# Mutations in a minibinder against gluconokinase

An aspartate, one of two side by side on a helix, marked the binding site on gluconokinase from Esox lucius. Facing it was a 64-residue binder with two helices and a short tail. All structures and changes in binding described here were computed, not measured.

Target sequence: MIYVVMGVSGCGKTTLGAFLSHKLGWPLHEGDDFHPVENVEKMSRGEPLTDQGRLPWLLKLHDIIQREMSSGRNAIVVCSALRRLYGQVLLFGSKALTSSEPGSVATCSLPGVWFLFLYGTYDMIHTRMVARRGHFMQPDLLRSQFEVLEPPAPEENAILLDIRRSTDDICREIQEHLRQLS

Starting binder: GMSRAEREQARARRQLQRAIRKVRRVRRARHQSGRAFRRYARRVERELRRALRAFKRAFGYWDQ

This is the structural model for those sequences.
Amino acid sequence: MIYVVMGVSGCGKTTLGAFLSHKLGWPLHEGDDFHPVENVEKMSRGEPLTDQGRLPWLLKLHDIIQREMSSGRNAIVVCSALRRLYGQVLLFGSKALTSSEPGSVATCSLPGVWFLFLYGTYDMIHTRMVARRGHFMQPDLLRSQFEVLEPPAPEENAILLDIRRSTDDICREIQEHLRQLS
Amino acid sequence: GMSRAEREQARARRQLQRAIRKVRRVRRARHQSGRAFRRYARRVERELRRALRAFKRAFGYWDQ
């Protein structure tokens, strides 16, 4: 089983990912750790990445997911995965890029891979970031993430998780999901 | 003067920039082989990951 923890910046992805990793005893892969240095440099300047710039990063995460699955292991992967295309590359790698149909929104699921989508409003996440840090330095970046966000549907091997819920309550739901699939 | 938050941000950015430069030097030297070089390259990679985590804490986490 692979859980991909997704959502906009500041929604609690890393916190939930770490909590699940500890509770389940599963390895944690923080997606940002796998960016090529070119992307890290852009991030250091506050420059947004392009879809083309994300591709080597998403393909690396796909390779990690495939490695864990092929060895029969379980894992937690933290990745914003804001667009449906990003999720499809995580699942299928370069195959997700061969669609020639204009306006295609067809998405496929992969048995044993589930998206954990943490969701909340801009104001909710902005307030949390200010409260945690005493400041919020990138309101335009957060706003742009909401503009590009394409939430997964529950039918797409996704669990939609309201960030108003406690981490413990969320984790209990995820553990129940895992029990139902075993 | 700079606030505490601004000082933390400046420190985290400098640390990340130093780590980026080290990674780029390792890439330019990729023709080198040997145990000592591979150990150094791994240390530099770990430094980049630590610096990126500190940067994310200082500026608020965002995922690109």

Each mutant was made from the best binder so far, called the parent.

## Arg27Gln, Leu52Phe, Asp63Gly

Glutamine in place of Arg27, phenylalanine in place of Leu52 and glycine in place of Asp63 gave a predicted gain and were carried forward. Phe52 reached target Met43, while Gly63 removed a negative charge beside target Asp32. Together these may have outweighed the lost salt bridge to target Glu38.

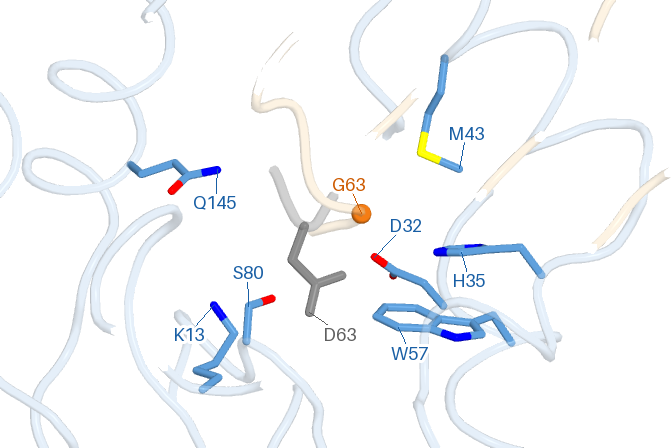
Asp63Gly near target Asp32 and Ser80, with the old side chain gray, the new residue orange and the target blue. Each close-up shows one of several predicted models, with close polar atoms joined by dashes; some don't hold up in repeat predictions, and the text doesn't count them.

## Glu8Ser, Arg49Phe, Lys56Gln, Arg57Met

With serine in place of Glu8, phenylalanine for Arg49, glutamine for Lys56 and methionine for Arg57, binding was predicted to weaken. Phe49 lay against the target but could not keep arginine's hydrogen bonds to the target backbone at Asp33 and His35.

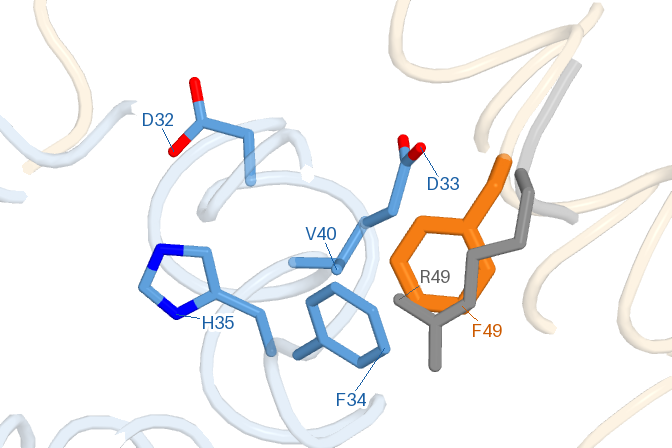
Arg49Phe beside target Asp33 and His35.

## Val23Arg, Leu48Phe, Tyr61Phe, Trp62Leu

Arginine in place of Val23, phenylalanine for both Leu48 and Tyr61, and leucine for Trp62 brought a large predicted loss. Positions 23 and 48 both stopped packing against target Val37, probably leaving that nonpolar side chain poorly covered.

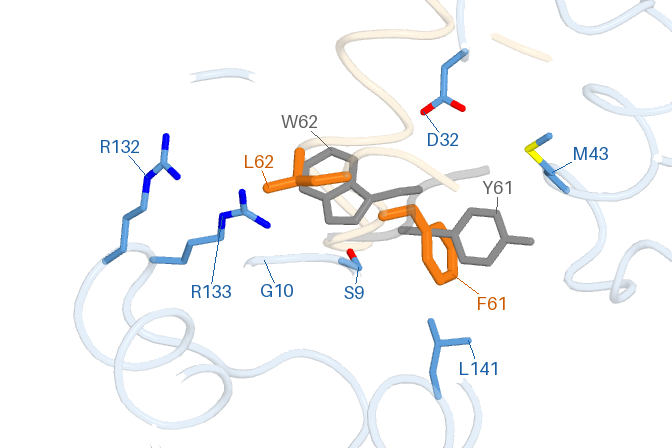
Trp62Leu and Tyr61Phe near target Ser9 and Leu141.

## Leu48Ile, Phe52Tyr, Arg53Lys, Phe59Leu

Isoleucine in place of Leu48, tyrosine for Phe52, lysine for Arg53 and leucine for Phe59 were strongly disfavored by the calculation. Tyr52 added a hydrogen bond to target Asp32, but Ile48 only grazed target Val37, and the shorter Lys53 lost the salt bridge to target Asp33.

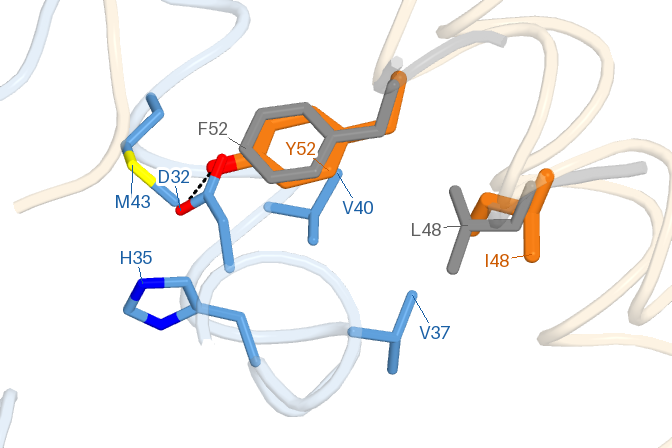
Phe52Tyr and Leu48Ile near target Asp32 and Val37.

## Ala19Val, Lys56Leu, Tyr61Leu, Trp62Glu

The mutant with valine in place of Ala19, leucine for both Lys56 and Tyr61, and glutamate for Trp62 was predicted to bind more tightly and became the parent. Where tryptophan had rested on target Ser9, Glu62 paired with target Arg133, and the tail gained backbone hydrogen bonds to target Lys13 and Ser80. These perhaps offset the salt bridge lost between position 56 and target Asp32.

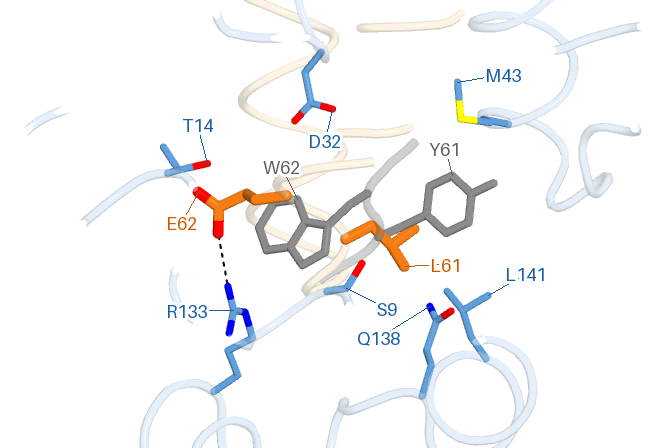
Trp62Glu and Tyr61Leu near target Arg133 and Leu141.

## Arg49Gln, Arg53Leu, Phe55Leu, Leu56Val

Glutamine in place of Arg49, leucine for both Arg53 and Phe55, and valine for Leu56 were expected to reduce affinity sharply. The binder could not be placed reliably, so its new contacts were unknown. Both arginines had engaged target Asp33 in the parent.

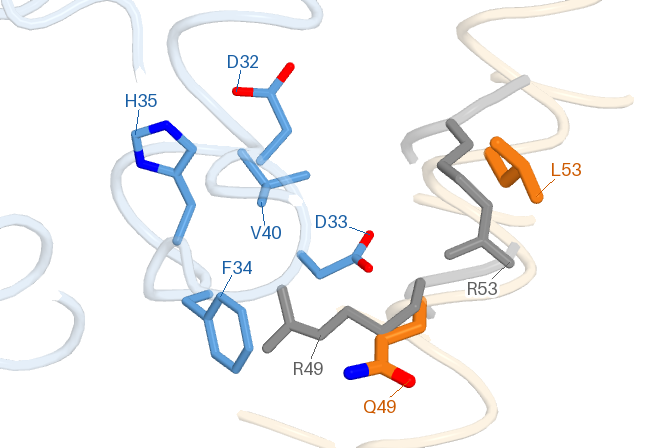
Arg49Gln and Arg53Leu near target Asp33 and His35.

## Ile20Val, Arg24His, Arg53Glu, Leu56Gly

With valine in place of Ile20, histidine for Arg24, glutamate for Arg53 and glycine for Leu56, a much weaker binder was expected. No dependable complex emerged. Possible causes included repulsion between Glu53 and target Asp33, and the removal of Arg24's salt bridges to target Glu38 and Glu41.

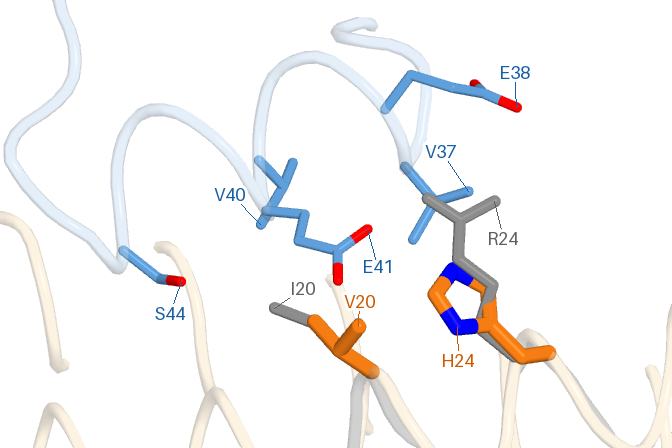
Arg24His and Ile20Val overlaid on the parent's pose, near target Val37, Glu38 and Glu41.

## Arg49Asp, Phe52Leu, Arg57Tyr, Glu62Gln

Aspartate in place of Arg49, leucine for Phe52, tyrosine for Arg57 and glutamine for Glu62 produced a large predicted loss. Asp49 probably repelled nearby target Asp33, and neutral Gln62 gave up the salt bridge to target Arg133. The smaller Leu52 no longer covered target Asp32 and His35.

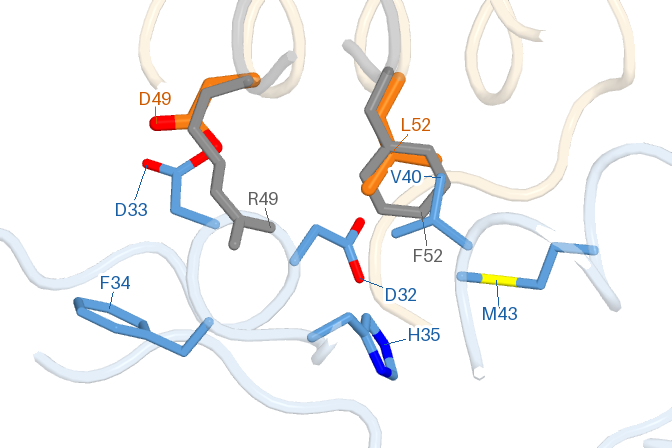
Phe52Leu and Arg49Asp near target Asp32, Asp33 and His35.

## Gln9Met, Leu16Met, Arg24Met, Leu61Val

Carrying methionine in place of Gln9, Leu16 and Arg24, and valine in place of Leu61, this mutant was predicted to bind far more weakly. Met24 exchanged salt bridges with target Glu38 and Glu41 for contact with target Val37. New packing between Met9 and target Met137 apparently could not compensate.

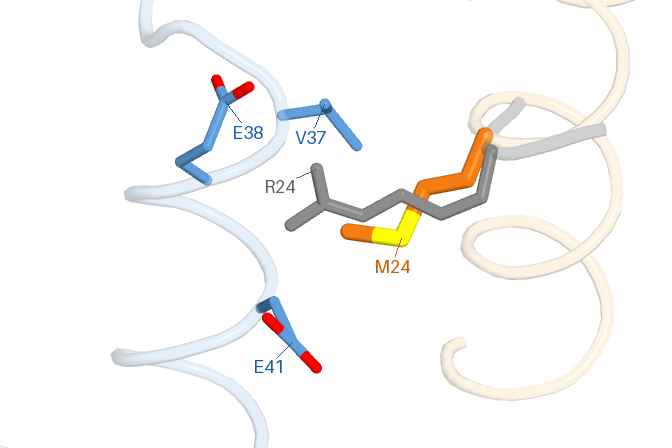
Arg24Met beside target Val37, Glu38 and Glu41.

## Ile20Thr, Arg24Gly, Gln27Met, Gln64Ser

Threonine in place of Ile20, glycine for Arg24, methionine for Gln27 and serine for Gln64 were disfavored by the calculation. The shortened residues all lost target partners: Val40 for Thr20, both glutamates for Gly24, and Met43 and Ser80 for Ser64.

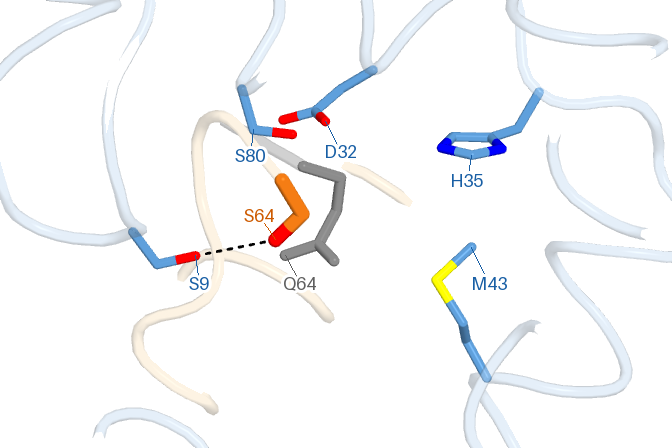
Gln64Ser near target Asp32, Met43 and Ser80.

## Arg24Pro, Arg57Phe, Phe59His

Proline in place of Arg24, phenylalanine for Arg57 and histidine for Phe59 were expected to reduce affinity. Phe57 added packing against target Arg133, but Pro24 lost both salt bridges. Proline may also have disturbed its helix, since Ile20 slipped off target Val37.

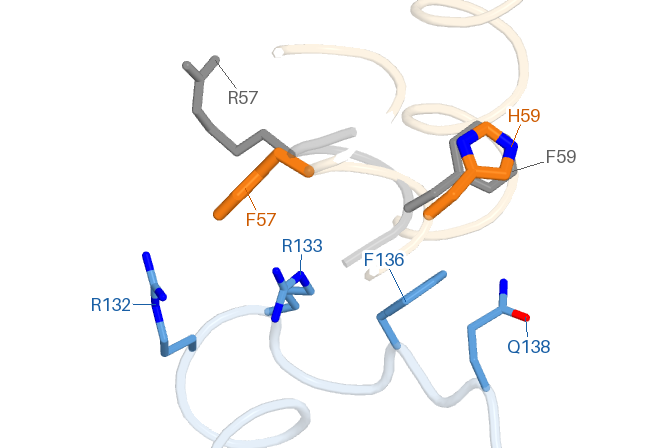
Arg57Phe and Phe59His near target Arg133, Phe136 and Gln138.

## Gln17Arg, Ile20Val, Ala58Asp

With arginine in place of Gln17, valine for Ile20 and aspartate for Ala58, the predicted loss was large. Val20 fell short of target Val40, while Arg17 gained a hydrogen bond to the backbone of target Ser44. These modest shifts did not explain the size of the loss.

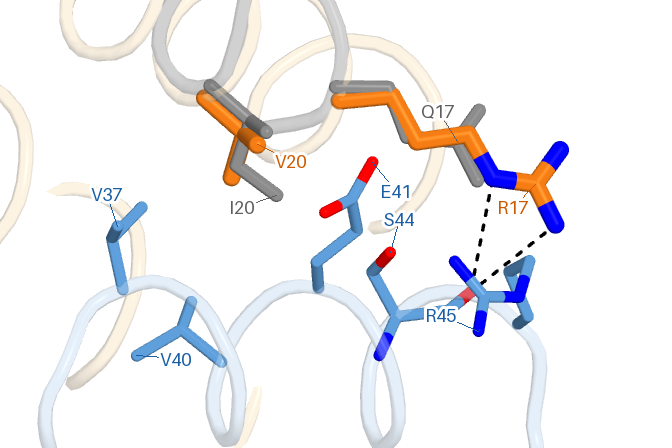
Ile20Val and Gln17Arg near target Val40 and Ser44.

## Gln9Val, Arg13Gly, Leu48Arg, Arg49Asn

Valine in place of Gln9, glycine for Arg13, arginine for Leu48 and asparagine for Arg49 were expected to make a much weaker binder. Gly13 and Asn49 lacked the arginines' hydrogen bonds to the target backbone. Arg48 restored one, at target His35, but abandoned target Val37.

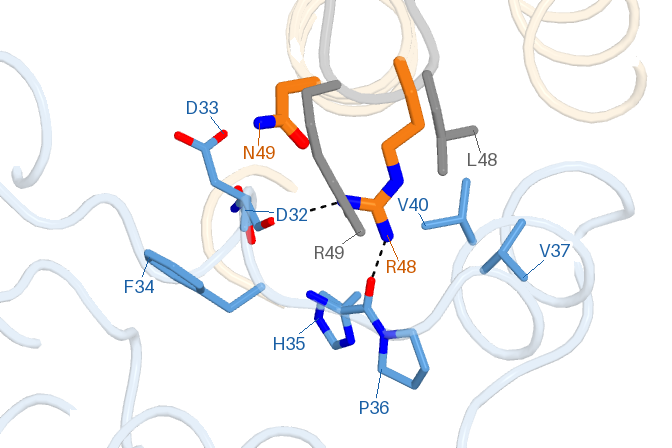
Leu48Arg and Arg49Asn near target Asp33, His35 and Val37.

## Ala5Leu, Arg49Gln, Leu56Met

The mutant with leucine in place of Ala5, glutamine for Arg49 and methionine for Leu56 was predicted to bind more weakly. Gln49 still bonded to the target backbone at Asp33 but not at His35, and Met56 merely brushed target Asp32, where leucine had packed.

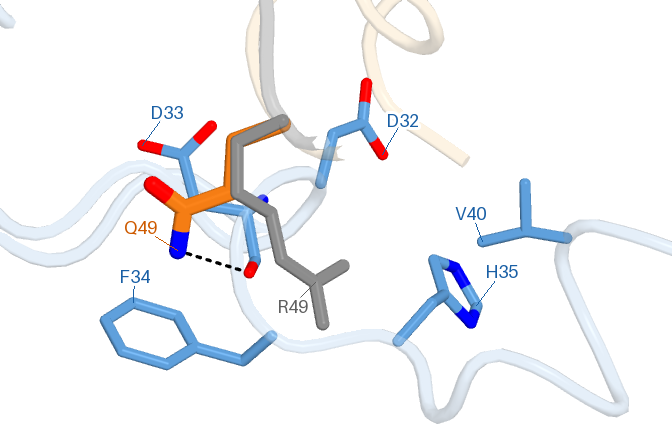
Arg49Gln beside target Asp33 and His35.

## Arg24Asp, Phe55Met, Gly60Val

Aspartate in place of Arg24, methionine for Phe55 and valine for Gly60 were heavily disfavored by the calculation. The pose was too uncertain to interpret. Judging from the parent, Asp24 may have repelled target Glu38 and Glu41, and Val60 may have crowded the tail.

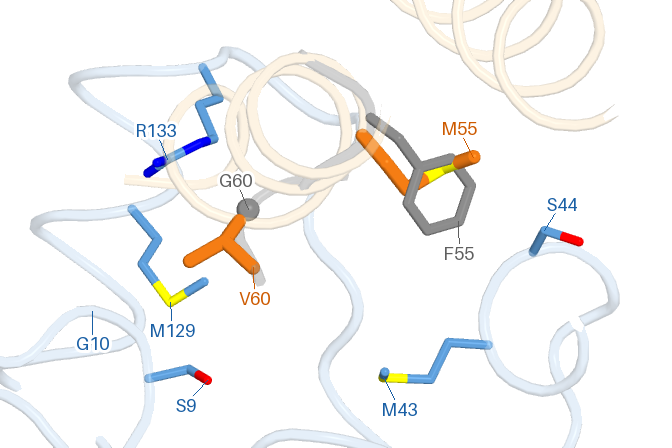
Gly60Val and Phe55Met overlaid on the parent's pose, near target Ser9, Met43 and Arg133.

## Val23Leu, Leu48His, Leu56Ala, Phe59Leu

Leucine in place of both Val23 and Phe59, histidine for Leu48 and alanine for Leu56 were expected to reduce affinity greatly. His48 shifted from target Val37 to Val40, and the small Ala56 lost target Asp32. Arg49's hydrogen bonds and Glu62's salt bridge also vanished, suggesting a wider loosening.

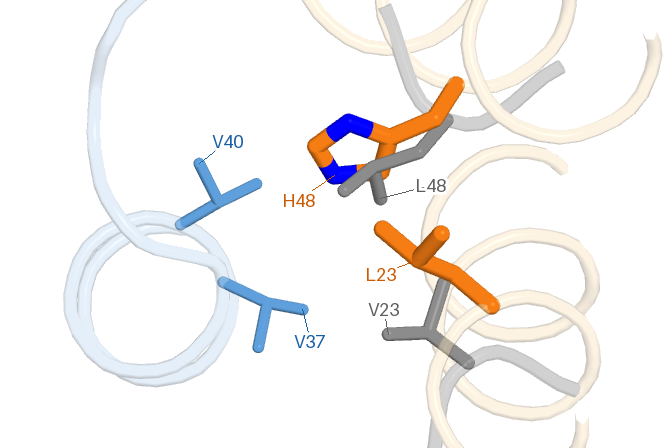
Leu48His and Val23Leu beside target Val37 and Val40.

## Ala5Lys, Val23Ile, Ala58Asp

Lysine in place of Ala5, isoleucine for Val23 and aspartate for Ala58 gave a predicted loss. Asp58 formed a new salt bridge with target Arg133, but the binder's Lys5 and Arg57 sat near that same positive charge and probably repelled it. Gln64 also lost its hydrogen bonds to target Ser80.

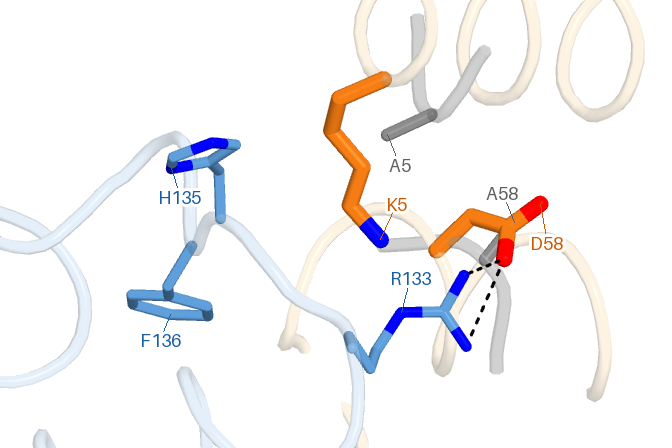
Ala5Lys and Ala58Asp near target Arg133.

## The resulting binder

The best design was the fifth mutant, predicted to bind far more tightly than the start. Its mutations had introduced Val19, Gln27, Phe52, Leu56, Leu61, Glu62 and Gly63.

Final binder: GMSRAEREQARARRQLQRVIRKVRRVQRARHQSGRAFRRYARRVERELRRAFRAFLRAFGLEGQ

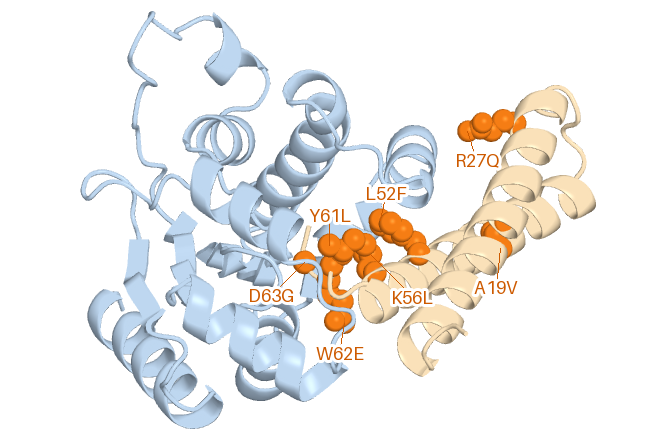
The final complex, with the target pale blue, the binder pale orange and side chains changed from the start as orange spheres.

## What this target wanted

Mutations came in groups, so each position's role remained an inference. The predictions favored a nonpolar core over target Val37, Val40 and Met43, with aliphatic side chains at binder positions 16, 20, 23 and 48 and phenylalanine at 52 and 55. Around it they favored arginine at 24, facing target Glu38 and Glu41, and at 49 and 53, facing target Asp33. Near target Asp32, the preferred binder had leucine at 56 and glycine at 63, while its tail set Leu61 against target Leu141 and Glu62 against target Arg133.

The calculation disfavored every mutant that replaced one of those three arginines, shortened Ile20 or altered Leu48, even conservatively. It also argued against acidic side chains facing the target's carboxylates, and against extra positive charge near target Arg133.